# Editing a minibinder against a Pseudomonas DUF3077 protein

The target is a DUF3077 domain-containing protein from Pseudomonas, or possibly one domain of it: MSRARPTLTTAQPFSVIGGKPLFSVNADVPAVDALEHASCLMECAARLSLTVATETAEGGEAFAVHYLAEMVKALIDSCASGAFYSEVKQ

The starting minibinder is: VKRTRREKAEAYQEFLMEAARLARTVPVEELDEAYEELMDELRAVVAEDDPDDPLGQIAIEYAAILFEVFALRRRIEARERRQ

This is the structural model for those sequences.
Amino acid sequence: MSRARPTLTTAQPFSVIGGKPLFSVNADVPAVDALEHASCLMECAARLSLTVATETAEGGEAFAVHYLAEMVKALIDSCASGAFYSEVKQ
Amino acid sequence: VKRTRREKAEAYQEFLMEAARLARTVPVEELDEAYEELMDELRAVVAEDDPDDPLGQIAIEYAAILFEVFALRRRIEARERRQ
Repeated sequence: MSRARPTLTTAQPFSVIGGKPLFSVNADVPAVDALEHASCLMECAARLSLTVATETAEGGEAFAVHYLAEMVKALIDSCASGAFYSEVKQ
Repeated sequence: VKRTRREKAEAYQEFLMEAARLARTVPVEELDEAYEELMDELRAVVAEDDPDDPLGQIAIEYAAILFEVFALRRRIEARERRQ
């Protein structure tokens, strides 16, 4: 079928400081690969959140959970945007 | 008197791991139902503990994101395999 093209990421800036994003999801990455990494990042965030809740939380661990969640959200947004763009062009 | 921070974190971690398991394993057409059932259970547990406690609200948010990541990946994979 002529529908055989992969869903790709779109550029998705995040972690804005002073009106400028520190990071961005790169465009044109296969969305399934990006979401596989997002799955791993979110599982790490979930496990680390238990550590933060059951032990003395340090500033670094709390920031890590926050940054992992920001990365996952940016990856979701990038892949959802890529999926929409792919569907519209079909 | 009140549930310890460790006990709450352990209970909420179980919901997070179940979200990952369900999102990976249930049929794609059942994902929305599995999500709603899991989230209803998690919200009920959080409300029973302390609805104003940020730990429970964070757990709800992370479970939703975790499920969305796996669900989106599986939907995209299924769409691409239909080629």

Every structure and binding effect here is a computer prediction, not a measurement.

1. What happens when Phe70Ile and Arg73Asn are made together in the binder's third helix? The predicted chance of binding stays about the same, so the starting design remains the baseline. Originally Phe70 rests against the target's Ser39, and Arg73 against its Leu35 and Glu36. The edited binder cannot be placed reliably, so contacts offer no explanation.

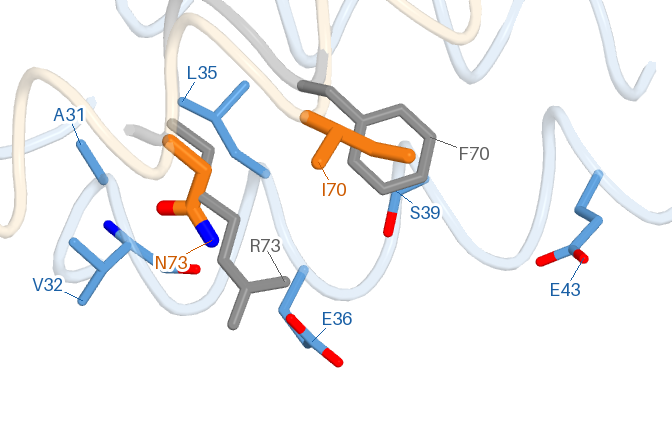
Phe70Ile and Arg73Asn near the target's Leu35, Glu36 and Ser39, with old side chains in gray, new ones in orange and target residues in blue. These views use one predicted model apiece and draw its polar contacts as dashes; the text counts only contacts that most of the models share.

2. How about Gln13His in the first helix with Leu66Tyr in the third? This design is far more likely to bind, by the model, and becomes the baseline. His13 keeps glutamine's contact with the target's Leu50 and adds Ala46, while Tyr66 keeps leucine's contact with Met42 and adds Glu43. Elsewhere, the binder's Arg73 forms a salt bridge with the target's Glu36. The rings may cover the target's helix more fully, though neither edit can be credited alone.

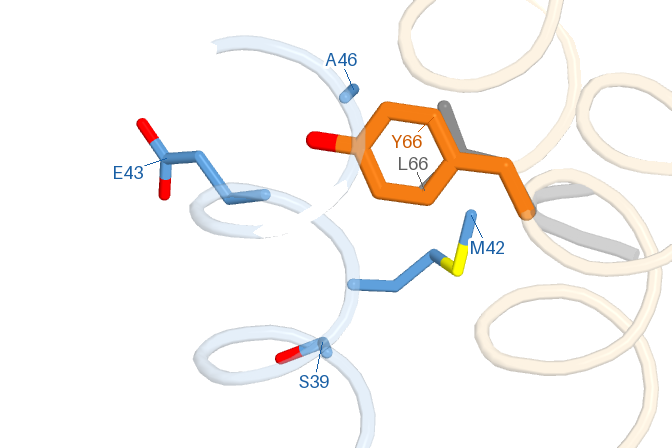
Leu66Tyr beside the target's Met42, Glu43 and Ala46.

3. What does Val69Ala do in the middle of the third helix? A much weaker binder is expected, and the edit is dropped. Valine touches the target's Ala38, Ser39 and Ile76, whereas alanine reaches only Ile76. Removing valine's methyl branches probably leaves a gap in the heart of the interface.

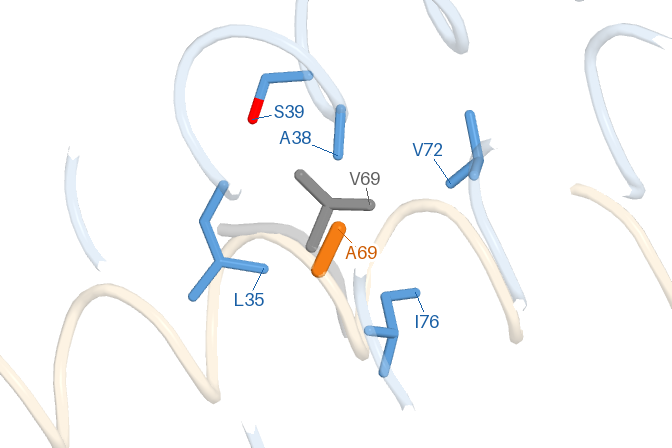
Val69Ala among the target's Ala38, Ser39 and Ile76.

4. And Arg6Met, near the start of the first helix? The model makes binding less likely, so Arg6 stays. Arginine lies against the target's Thr54 and hydrogen-bonds to its backbone. Methionine's side chain cannot donate that bond and only grazes Thr54, which may explain the loss.

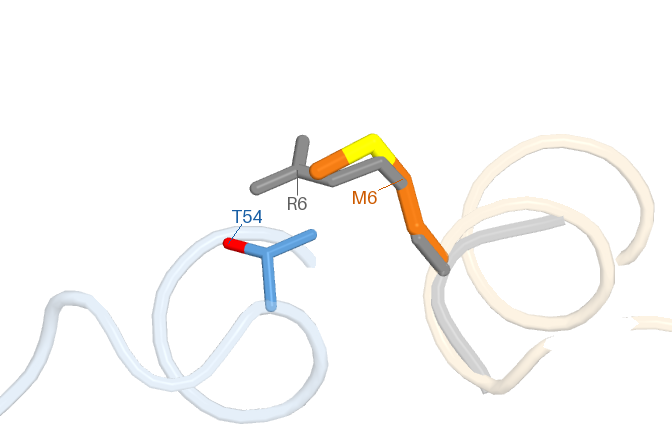
Arg6Met next to the target's Thr54.

5. How does Phe70Ile fare on its own? It is expected to give a stronger binder, and it joins the baseline. Isoleucine makes less contact with the target's Ser39 than phenylalanine does, but the binder's Tyr66 now reaches the target's Ala46, and its Val69 reaches Val72. Perhaps the smaller side chain lets its neighbors settle closer. Step 1 differed in both its baseline and its partner edit, and either could have hidden this benefit.

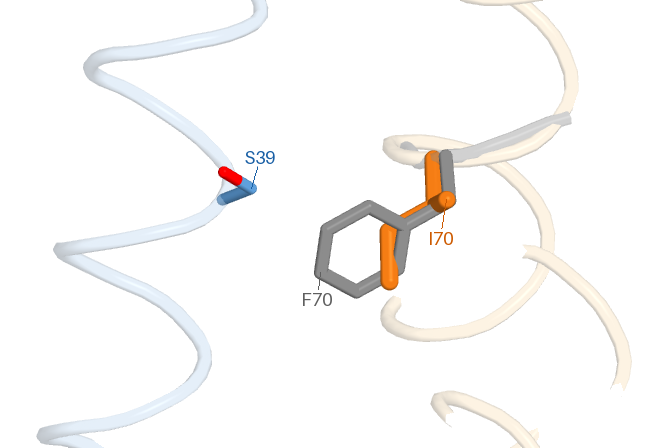
Phe70Ile beside the target's Ser39.

6. What comes of Arg73Lys in the third helix? Predicted binding is essentially unchanged, and the baseline keeps arginine. Both side chains lie along the target's Val32, Leu35 and Glu36 and form a salt bridge with Glu36. Either long, positively charged residue seems to serve.

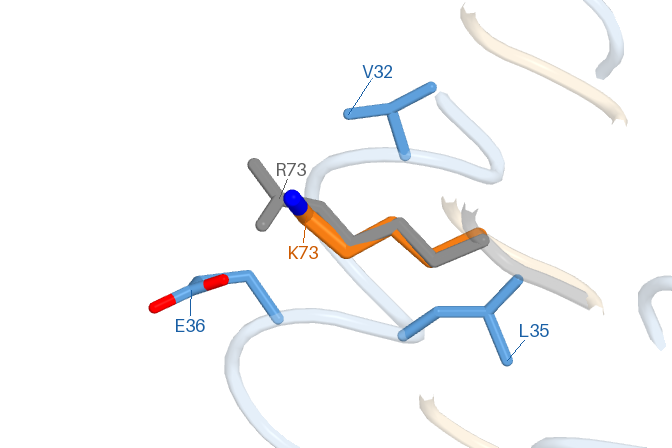
Arg73Lys with the target's Val32, Leu35 and Glu36.

7. What about Tyr62Glu, earlier in that helix? The design is about as likely to bind, by the model, and is not adopted. Tyrosine spreads over the target's Met42, Ser49, Val65 and Ala69. Glutamate keeps the Met42 contact and hydrogen-bonds to Ser49, a polar gain that may offset the lost packing.

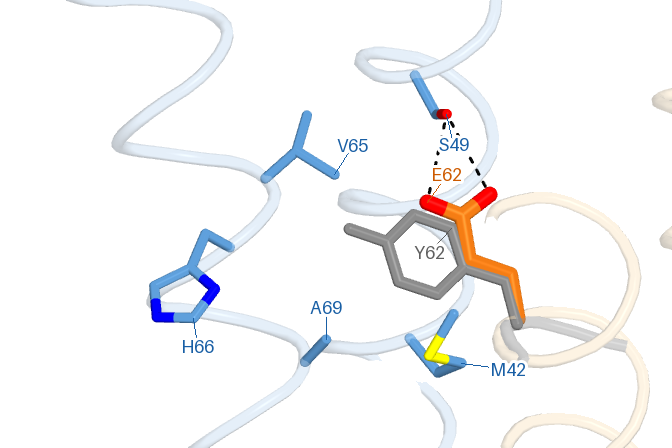
Tyr62Glu near the target's Met42, Ser49, Val65 and Ala69.

8. What is the effect of Tyr66Phe? Expected binding strength holds steady, so Tyr66 remains. Phenylalanine meets the same target residues as tyrosine: Met42, Glu43 and Ala46. The ring appears to do the work, with little help from the hydroxyl.

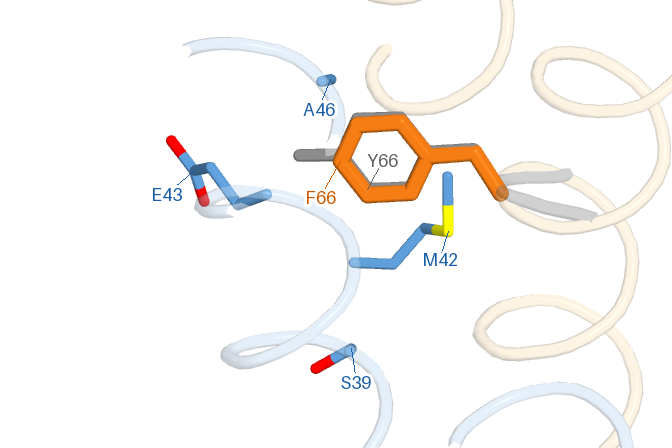
Tyr66Phe against the target's Met42, Glu43 and Ala46.

9. How does the binder respond to Ile76Gly, late in its third helix? It becomes far less likely to bind, by the model, and the edit is discarded. Isoleucine nestles among the target's Thr7, Val32 and Ala83; with glycine, the binder has no dependable modelled position. Glycine removes a hydrophobic side chain and tends to loosen helices, and either could matter.

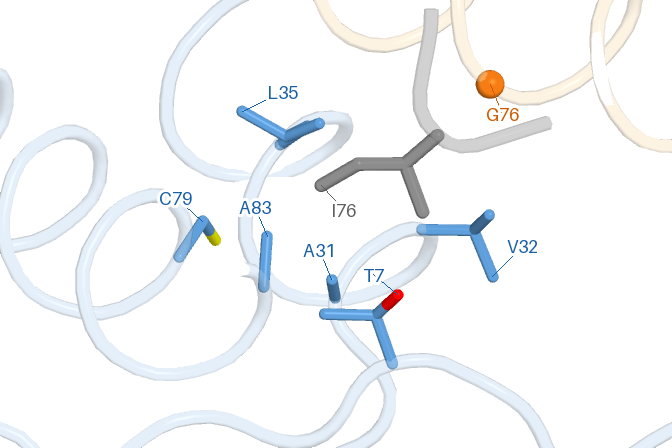
Ile76Gly near the target's Thr7, Val32 and Ala83.

10. What follows from pairing Glu68Arg with Arg79Gly in the third helix? The prediction is a much weaker binder, so neither is kept. Glu68 touches the target's Ile76, while Arg79 rests against Ser86 and Glu87 and hydrogen-bonds to Ser86 and the backbone of Ala83. Neither replacement holds a lasting contact, and the binder's Glu61 loses its salt bridge with the target's Lys73. Losing Arg79's bonds is a plausible cause, but the charge reversal at 68 could contribute.

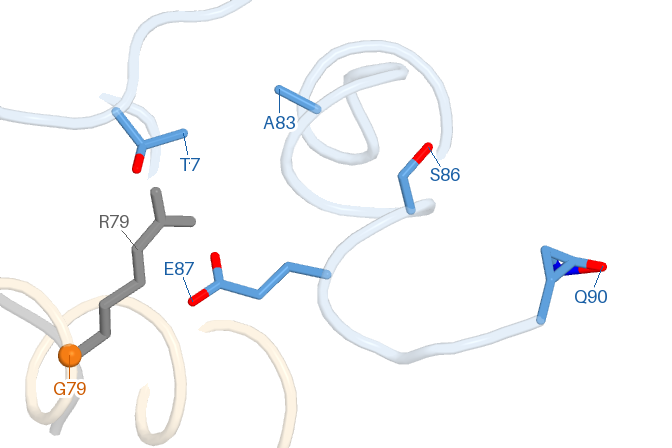
Arg79Gly near the target's Ala83, Ser86 and Glu87.

11. Where does Glu77Gln, also in the third helix, leave the design? It is expected to bind about as well, and the baseline stands. Glutamate leans on the target's Val32, which glutamine only brushes. Neither this contact nor the negative charge appears to count for much.

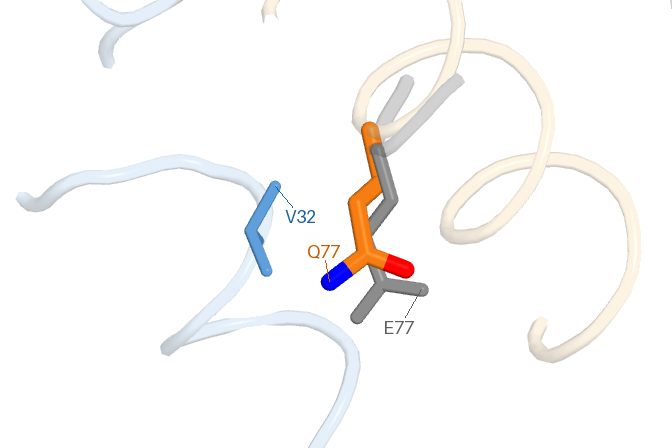
Glu77Gln beside the target's Val32.

12. What if Arg73Lys comes with Glu37Arg in the second helix? The model sees no real change in the chance of binding, and both are set aside. Binder position 37 has no consistent target contact with either residue. Lys73 again preserves arginine's packing and its salt bridge with the target's Glu36, consistent with step 6.

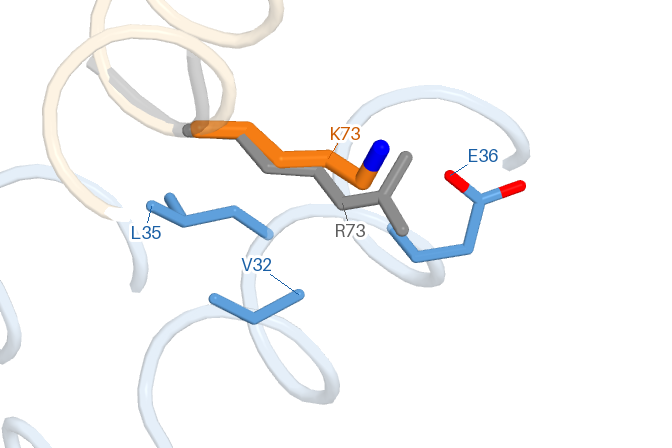
Arg73Lys alongside the target's Val32, Leu35 and Glu36.

13. How does Val69Tyr turn out? Binding is far less likely, by the model, so Val69 stays. Valine fits among the target's Ala38, Ser39, Val72 and Ile76, while the tyrosine variant has no reliable placement. Together with step 3, this suggests a snug pocket that alanine underfills and tyrosine overfills.

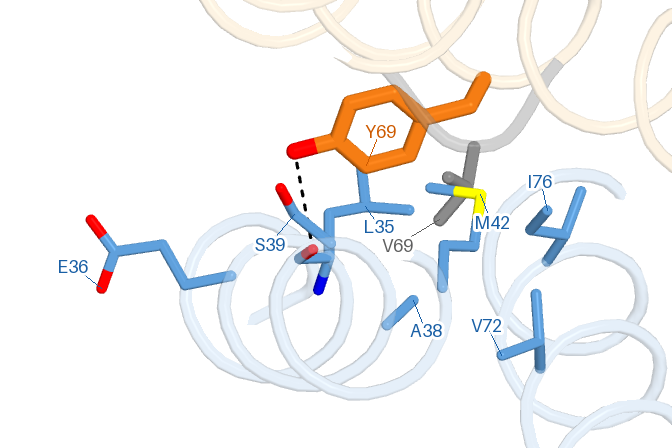
Val69Tyr among the target's Ala38, Ser39, Val72 and Ile76.

14. What do Glu10Leu in the first helix and Glu68Gln in the third do together? Predicted strength is much the same, and the baseline is retained. Leu10 settles against the target's Leu50, which glutamate only skims, while Gln68 gives up the contact with the target's Ile76. The edits may cancel, or each may matter little.

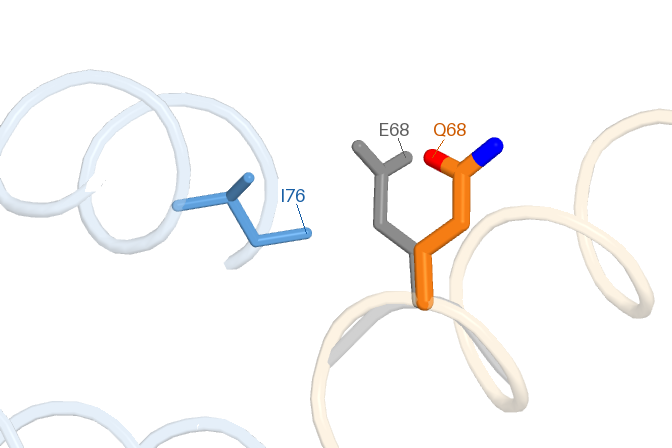
Glu68Gln near the target's Ile76.

15. And Glu61Val, early in the third helix? This is expected to be a much weaker binder and is not carried forward. Glutamate forms a salt bridge with the target's Lys73; uncharged valine cannot, and finds no stable contact. The neighboring Tyr62 also loses touch with the target's Ser49 and Ala69, while new contacts appear near the target's C-terminus. The salt bridge may help hold the helix in position.

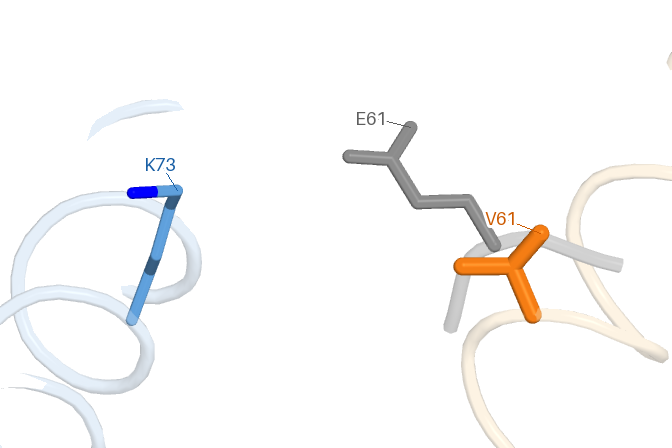
Glu61Val near the target's Lys73.

16. What does Ala9Trp do in the first helix? By the model, the design is less likely to bind, so Ala9 remains. Alanine sits just at the edge of the target's Leu50, Ala53 and Thr54. Tryptophan presses against Ser49, Leu50 and Ala53 and hydrogen-bonds to Ser49. However, the binder's Tyr62 loses Ser49, and its Glu61 and Ile65 lose the target's Lys73. The bulky ring seems to win its contacts at the third helix's expense.

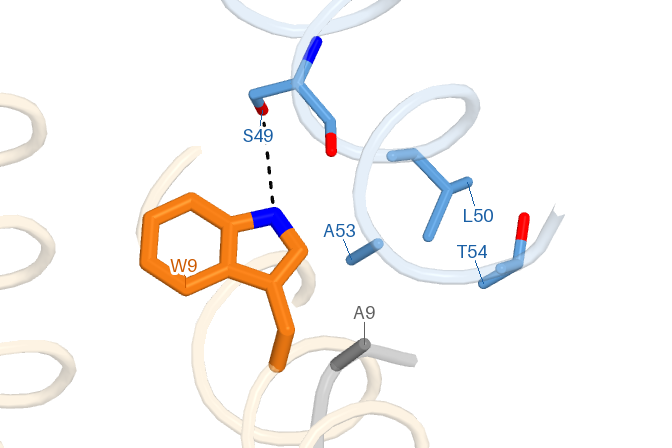
Ala9Trp against the target's Ser49, Leu50 and Ala53.

17. How does the third helix take Arg73His with Arg79Leu? A weaker binder is predicted, and both arginines stay. His73 still touches the target's Val32, Leu35 and Glu36 but lacks the salt bridge. Leu79 gives up arginine's hydrogen bonds to Ala83 and Ser86 and makes no persistent contact. Glu61's bridge to the target's Lys73 also disappears. These polar losses could explain the result, though the edits cannot be separated.

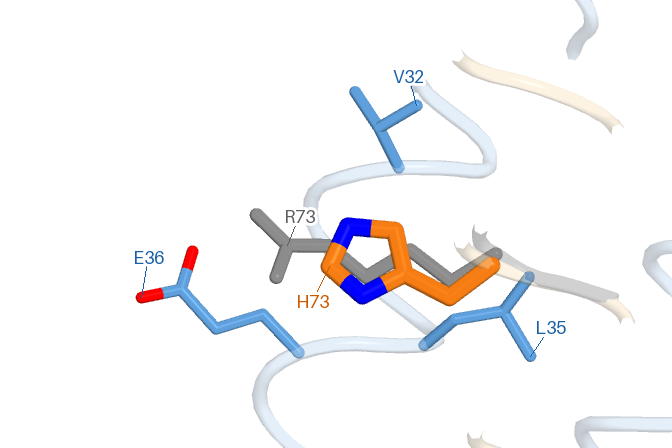
Arg73His by the target's Val32, Leu35 and Glu36.

18. What results from Leu16Phe in the first helix plus Ile70Met in the third? The model rates binding far less likely, and the baseline is kept. Phe16 extends leucine's contact with the target's Ala46 to Met42 and Glu43, and Met70 sits more firmly against Ser39 than isoleucine does. Meanwhile, the binder's His13 loses the target's Leu50, and its Glu61 and Ile65 lose Lys73. One or both replacements may crowd the interface.

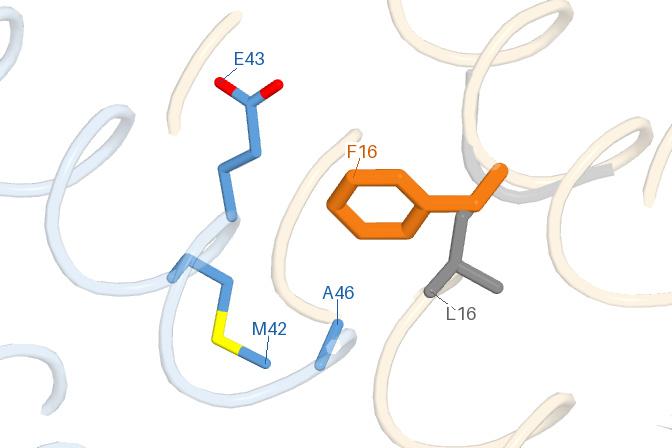
Leu16Phe near the target's Met42, Glu43 and Ala46, with the old binder overlaid on the new pose.

The best design overall comes from step 5 and carries Gln13His, Leu66Tyr and Phe70Ile. It is far more likely to bind than the starting design, by the model, and its interface is predicted with confidence.

Its sequence is: VKRTRREKAEAYHEFLMEAARLARTVPVEELDEAYEELMDELRAVVAEDDPDDPLGQIAIEYAAIYFEVIALRRRIEARERRQ

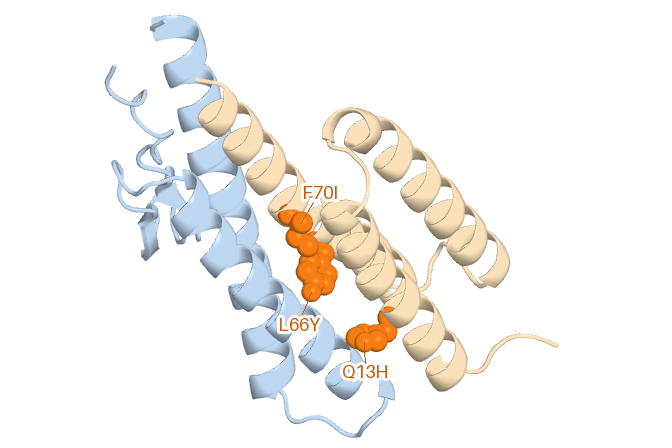
The whole final complex, with the target in pale blue, the binder in pale orange and side chains that differ from the start as orange spheres.

So what does this target want? The predictions favor a binder whose third helix carries most of the interface, with closely fitted hydrophobic side chains. These include valine at 69, against the target's Ala38, Ser39, Val72 and Ile76, and isoleucine at 76, against its Thr7, Val32 and Ala83. Binder position 66 takes either tyrosine or phenylalanine over the target's Met42, and position 70 does better with isoleucine than phenylalanine. His13 belongs to the favored design, though its separate contribution is unknown.

Around that core, the predictions favor polar anchors: glutamate at 61 for the target's Lys73, and arginine at 6 for its Thr54. Evidence from paired edits also supports arginine or lysine at 73 for the target's Glu36, and arginine at 79 for its Ala83 and Ser86. Binder positions 62 and 77 tolerate the polar replacements tried.

The model disfavors alanine or tyrosine at 69, glycine at 76, and hydrophobic replacements for the polar anchors. It also disfavors tryptophan at 9 and the pairing of Phe16 with Met70, which both add local contacts while established ones, including the salt bridge to the target's Lys73, fall away.